Our target was a fungal lipase-type domain-containing protein from Paenibacillus, possibly a single domain of it: MTIASNRAIQLAAIVYQAIRQYNNNGKFKLPPGYKLAAVLGSKEVPYLGFILESGKSIVIALRGTAAVSELKRDLQFDQIPFPFVRNAGLTHRGFTELYASALREPIMSYLNKASPKKRLYLAGHSIGGSLVTLCALDLVYHTPFKQPVVYTFGAPKAGNPDFVRQFNRRIKHSTHIANRYDFVPLLPPSFDKTVYRHVRYRYLIRFQNKGLRGSHSIKSYYKELVRRRAGRSRPYYNGSPKGLLSAP

Our starting binder was a nanobody of 123 residues: QVQLVESGGGLAQAGGSLRLSCAASGRIDSLDLMAWFRQPPGKEREFVAAGLEVGGLTYYADSVKGRFTISRDNAKNTVYLQMNSLKPEDTAVYYCAAKNLRYNSDSIDFAYWGQGTQVTVSS

Predicted structure:
Amino acid sequence: MTIASNRAIQLAAIVYQAIRQYNNNGKFKLPPGYKLAAVLGSKEVPYLGFILESGKSIVIALRGTAAVSELKRDLQFDQIPFPFVRNAGLTHRGFTELYASALREPIMSYLNKASPKKRLYLAGHSIGGSLVTLCALDLVYHTPFKQPVVYTFGAPKAGNPDFVRQFNRRIKHSTHIANRYDFVPLLPPSFDKTVYRHVRYRYLIRFQNKGLRGSHSIKSYYKELVRRRAGRSRPYYNGSPKGLLSAP
Amino acid sequence: QVQLVESGGGLAQAGGSLRLSCAASGRIDSLDLMAWFRQPPGKEREFVAAGLEVGGLTYYADSVKGRFTISRDNAKNTVYLQMNSLKPEDTAVYYCAAKNLRYNSDSIDFAYWGQGTQVTVSS
């Protein structure tokens, strides 16, 4: 089993705990060796996720949407200039505003006090994947953590080609896992004057469960990654899995 | 060969309503995104509204939010645009467009276009 494959499985399991935190009034199961360093969210959007810390690592994990109404609000297609990095393109307005209002200050405050010797992991599912994508670019300019490791599962596109170029230039260890049958990574669509692109690197998996929820859930992603590891162990990806979203 | 045919255009008074229809026919693969565009006299074509088949997500230009509603009848392969509180500025040829997001979610282009239907709103 590759380090990247084991890391993806562990981070998917941790992101699943962010859904459990949301569904169980803040209660979830800590991974061995980790302590809860912060709960992330706001009064308006509680329990978006958390920061975990171990002796060697920091993990920031953000959940996806729990309800269709959150999805509709969060997938409007308006773009704004990314406000936290000069000349970093356009990003999804809703994701950017949510990151700014609920996540940025607690994350930046924590990271600027934490040991920069620790390995920083960012992981997110669905909208949470787009939020960690925005966070990753922001923090490399504003904290001592210059080499975060980013994993996303079923994430929508976060910004335009200019944002993607800035992200890809700065973030070298980024793996964006998408199920072929998951519709969310196709969103927001590009149309009119608004262009959305995915950041690299894309890793396509295939599983088909009943309904849109079954093909998108973090639990389903986790189960498929475990199944693939058990049957098809692979070497480390070298940070370079290919995206297959645009292929027919 | 997908064909999109718009109907329901015509003349309306300011403050009135119209309902546009766009029927899809031919070899229909999944048309994940269907949209309405309009071309006002002497101006470039502009986006009005879009609807995804999956998830029921809708998108609107700011100029029509709260006044126009896009909806879809999957059994008839038809998308509708309910236009309320019409303004003279809504006068345009309205075009239906469609694309399959599995093939093309990244390009701004739509693969299929209708011929258009005229909407005229008098003051």

The site combined a target loop carrying Pro189, Ser190 and Phe191, a hydrophobic patch at Phe183 and Leu186, and a stretch from Lys72 to Asp78. The nanobody reached it with all three CDR loops and some framework, and CDR3 also met the target's Lys157 and Arg197. Numbering here is sequential along each chain, not by an antibody scheme. Every structure and every effect on binding came from a predictive model, and none was measured.

## Mutant 1: T58K

We began with T58K in CDR2, where the threonine had no lasting contact with the target. Predicted binding was essentially unchanged. Lysine found no partner either, which probably explained the indifference. The starting design remained the parent, meaning the best design so far.

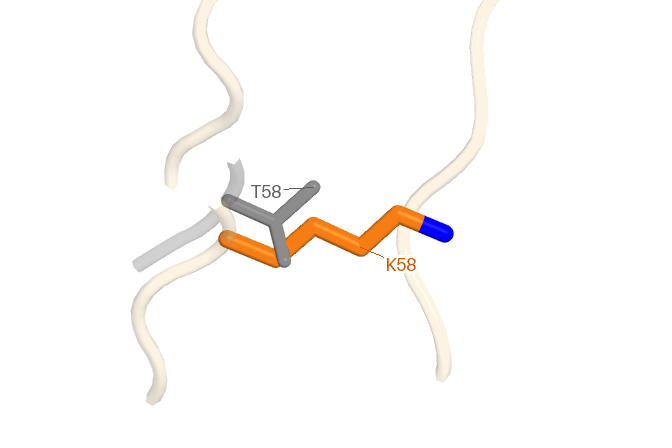
T58K, with the old side chain gray and the new one orange; target residues, blue in these close-ups, were too distant to draw here. Here and below, any dashes link polar atoms that lie close in one sampled model; only those that persist from model to model count as bonds in the text.

## Mutant 2: D32G, L101P, R102T

Next came D32G in CDR1 with L101P and R102T in CDR3. Asp32 had rested on target Phe183, and Leu101 on Phe183, Leu186 and Pro189. Arg102 had touched target Leu186 and hydrogen-bonded to the Arg180 backbone.

The mutant was predicted to bind far worse and was dropped. It could not be placed reliably on the target. Proline may have distorted CDR3, but no single substitution could be blamed.

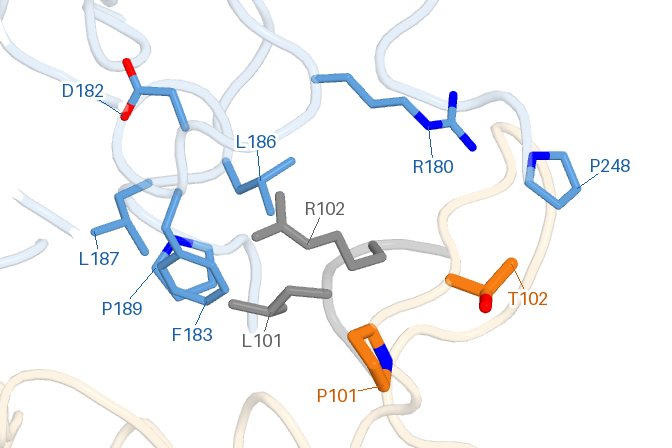
R102T and L101P, laid onto the parent's pose, near target Arg180, Phe183, Leu186 and Pro189.

## Mutant 3: K99A

K99A shortened a CDR3 lysine that hydrogen-bonded to the backbone of target Ser190. Predicted binding was greatly reduced, and the lysine stayed. No trustworthy pose emerged. Alanine's side chain cannot donate that bond, so Lys99 plausibly anchored CDR3 to the target loop.

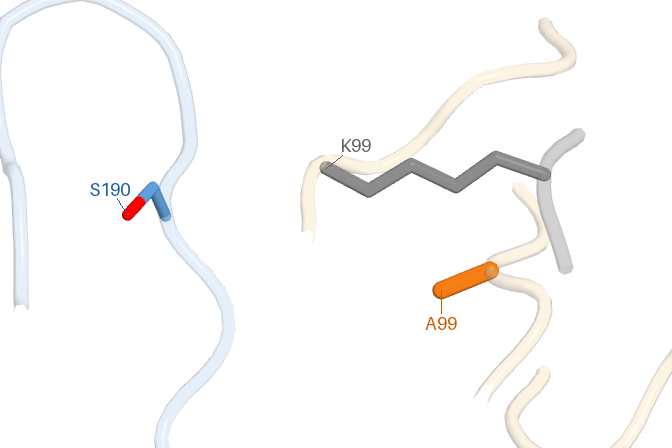
K99A beside target Ser190.

## Mutant 4: R102K, Y103D, D106Q

This mutant combined R102K, Y103D and D106Q in CDR3. Arg102 had contacted target Arg180 and Leu186, while Tyr103 had no consistent partner. Asp106 had formed a salt bridge with target Lys157 and backbone hydrogen bonds to Ser190 and Arg197.

It was far inferior by the score and was discarded. The nanobody adopted a different pose, with Lys102 and Gln106 unengaged and Asp103 just grazing target Arg180. Losing the salt bridge may have contributed, though the effects could not be separated.

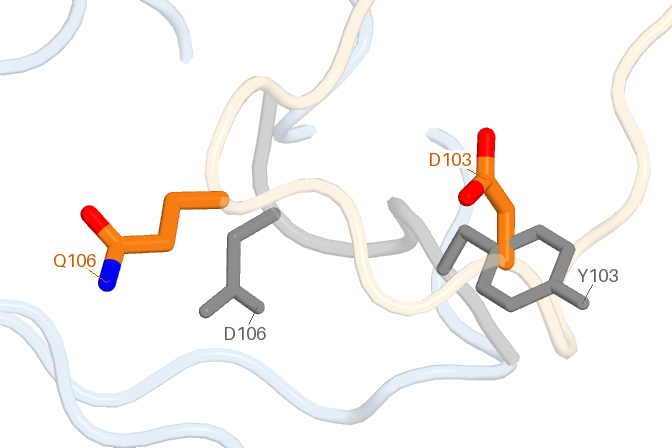
D106Q and Y103D, with the parent laid onto the new pose and no target residue near enough to draw.

## Mutant 5: I108G

I108G removed a CDR3 side chain that lay against target Ser190 and Phe191. Predicted binding held about level, so the parent stood. Gly108 made a backbone hydrogen bond with target Asp192, binder Phe37 also reached Asp192, and binder Ser105 added a bond to Ser190. These gains perhaps offset the lost packing.

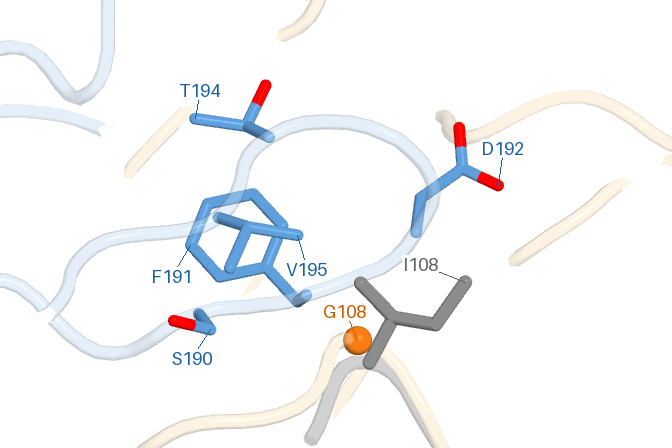
I108G beside target Ser190, Phe191 and Asp192.

## Mutant 6: Y59H

In CDR2, Y59H replaced a tyrosine nestled against target Gln76, Phe77 and Phe191. Predicted binding was improved, and this mutant became the parent. Histidine gave up Gln76 but kept both phenylalanines and hydrogen-bonded to target Asp78. The smaller ring apparently preserved aromatic packing while offering a nitrogen to the nearby carboxylate.

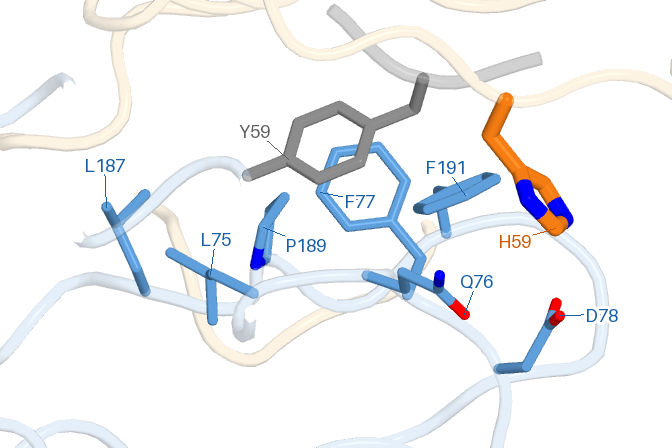
Y59H among target Gln76, Phe77, Asp78 and Phe191.

## Mutant 7: G55F

G55F put a ring where a CDR2 glycine had only brushed target Lys72. The mutant was predicted to bind better and was carried forward. Phe55 lay against target Lys72, Phe183 and Leu187. Binder Leu31 replaced Asp32 against Phe183, while binder Leu52 and Leu57 lost target Leu187 and Leu75, respectively. Covering hydrophobic surface with the ring likely outweighed those losses.

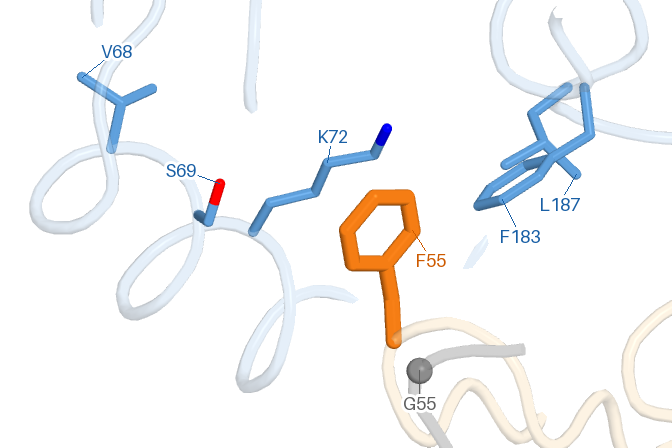
G55F near target Lys72, Phe183 and Leu187.

## Mutant 8: D106L

Back in CDR3, D106L exchanged the aspartate that paired with target Lys157 and leaned on Arg197. Predicted binding was reduced, so the aspartate was kept. Leucine still touched both residues and retained the backbone bonds, but the salt bridge vanished, and binder Ser105 lost hydrogen bonds to target Lys157 and Leu186. This positively charged corner seemed to prefer an acid to a hydrocarbon of similar shape.

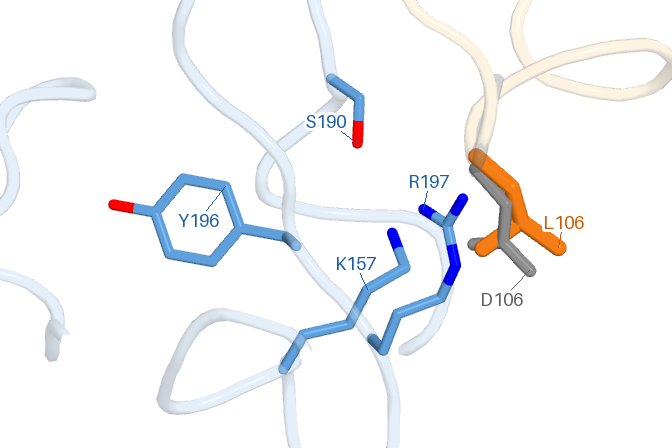
D106L with target Lys157, Ser190 and Arg197.

## Mutant 9: L57M

L57M altered a CDR2 leucine that now rested on target Phe77. The mutant was comparable by the score and was not adopted. Methionine touched target Gln76 as well as Phe77, but presumably one hydrophobic chain was doing much the same job as the other.

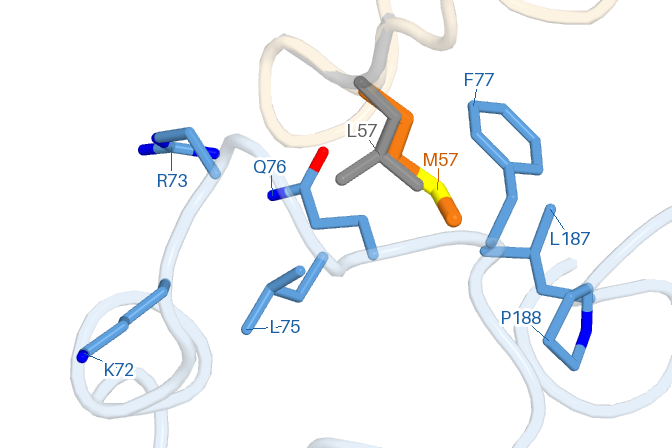
L57M near target Leu75, Gln76 and Phe77.

## Mutant 10: L31I

In CDR1, L31I moved the branch point of a side chain touching target Phe183. Predicted binding hardly moved, and leucine remained. Isoleucine added target Leu186, and binder Phe55, Leu57 and Arg102 each gained packing. The contacts did not explain why this brought no benefit.

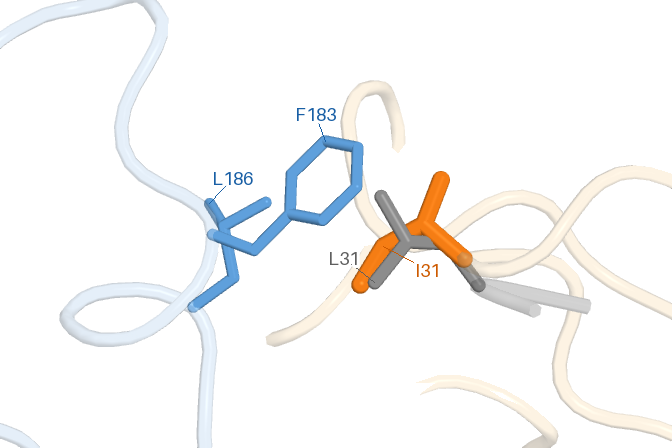
L31I beside target Phe183 and Leu186.

## Mutant 11: G56D, L57M, L101T

Here G56D and L57M in CDR2 came with L101T in CDR3. Gly56 had no regular partner, Leu57 touched target Phe77, and Leu101 touched target Leu186 and Pro189.

The combination was superior by the score, and all three substitutions entered the parent. Asp56 formed a salt bridge with target Lys72, and both its backbone and that of binder Thr58 bonded to target Gln76. Met57 spread over target Leu75, Gln76, Phe77 and Pro188, while Thr101 kept leucine's partners. The new charge pair was a tempting explanation, since L57M alone had been neutral, but neither G56D nor L101T was tested alone.

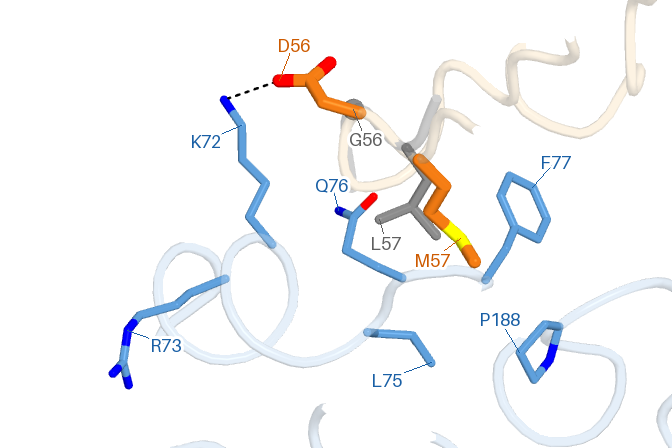
L57M and G56D along target Lys72, Leu75, Gln76, Phe77 and Pro188.

## Mutant 12: F55Y

F55Y added a hydroxyl to the CDR2 ring, which by now contacted target Val68, Leu71, Lys72, Leu75, Phe183 and Leu187. Predicted binding was about the same, and phenylalanine stayed. Tyrosine lost Val68, Lys72 and a backbone bond to target Gln76, yet its remaining hydrophobic contacts apparently sufficed.

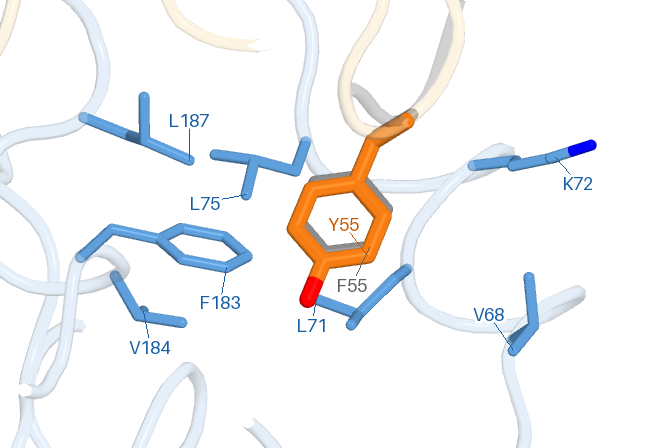
F55Y among target Leu71, Leu75, Phe183 and Leu187.

## Mutant 13: L33W

L33W enlarged a CDR1 residue seated against target Phe77, Pro189 and Phe191. This mutant was predicted to bind much worse and was set aside. Tryptophan kept the same partners, but binder Leu31, Ala50 and Leu52 lost target Phe183, Phe191 and Pro189, respectively, while Leu52 and Phe55 found new contacts. The bulky ring may have pushed its neighbors out of a close fit.

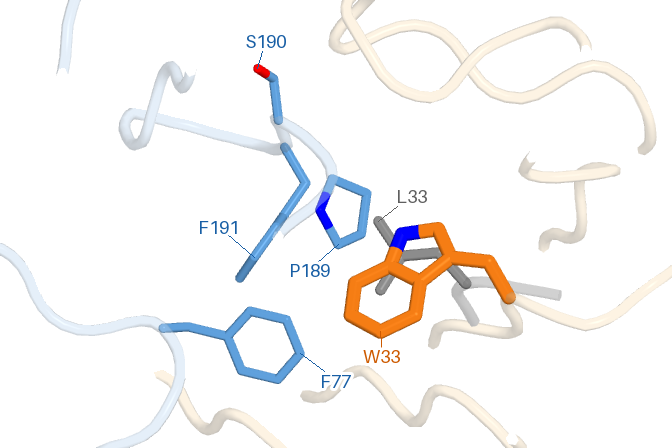
L33W against target Phe77, Pro189 and Phe191.

## Mutant 14: F55I

F55I placed a branched aliphatic chain where the CDR2 ring lay among target Val68, Leu71, Lys72, Leu75, Phe183 and Leu187. Predicted binding was reduced, leaving the parent in place. Isoleucine reached only Lys72, Leu75 and Leu187, and binder residues 55 to 57 lost their hold on target Gln76. Since tyrosine had been tolerated, the position probably needed the reach of an aromatic ring.

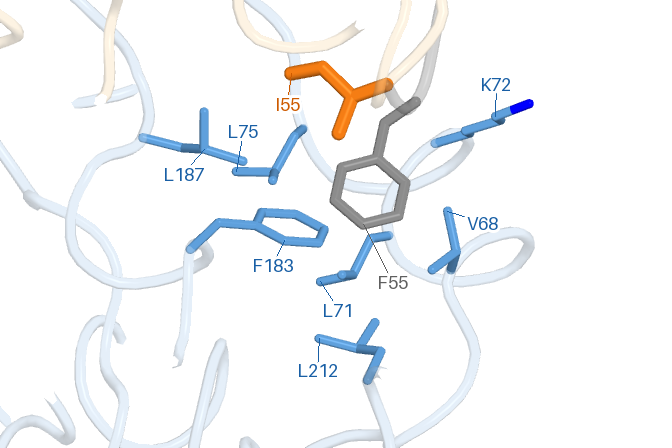
F55I among target Val68, Leu71, Lys72, Leu75, Phe183 and Leu187.

## What the predictions favored

The best design carried G55F, G56D, L57M, Y59H and L101T. Its interface was modelled with confidence, and it was predicted to bind far better than the start.

Its sequence was: QVQLVESGGGLAQAGGSLRLSCAASGRIDSLDLMAWFRQPPGKEREFVAAGLEVFDMTHYADSVKGRFTISRDNAKNTVYLQMNSLKPEDTAVYYCAAKNTRYNSDSIDFAYWGQGTQVTVSS

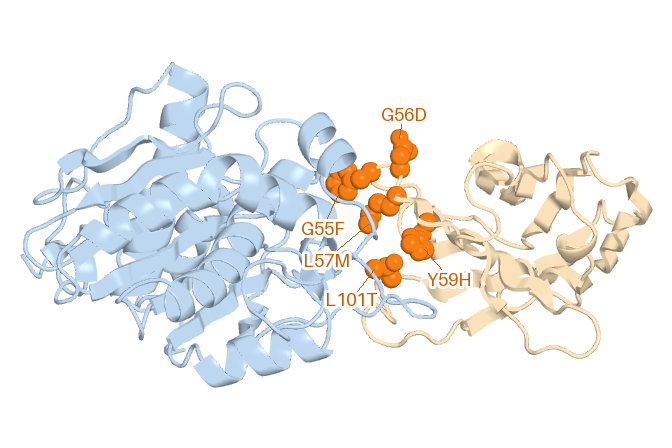
The final complex, with the target pale blue, the binder pale orange and the side chains that differ from the start as orange spheres.

So what did this target want? In the binder's CDR2, the predictions favored an aromatic ring at 55, spanning target Leu71 and Phe183, and histidine at 59, combining ring packing with a hydrogen bond to target Asp78. Aspartate at 56, facing target Lys72, was favored as part of a set with methionine at 57 and threonine at 101.

They also favored keeping a leucine-sized residue at 33 against target Pro189 and Phe191, lysine at 99 for the Ser190 backbone, and an acid at 106 for Lys157. Binder positions 31, 58 and 108 tolerated the substitutions tried. The changes to avoid, by these predictions, were tryptophan's bulk at 33, loss of the ring at 55, truncation of Lys99, removal of the charge at 106, and the two combinations that altered Arg102 along with its CDR3 neighbors.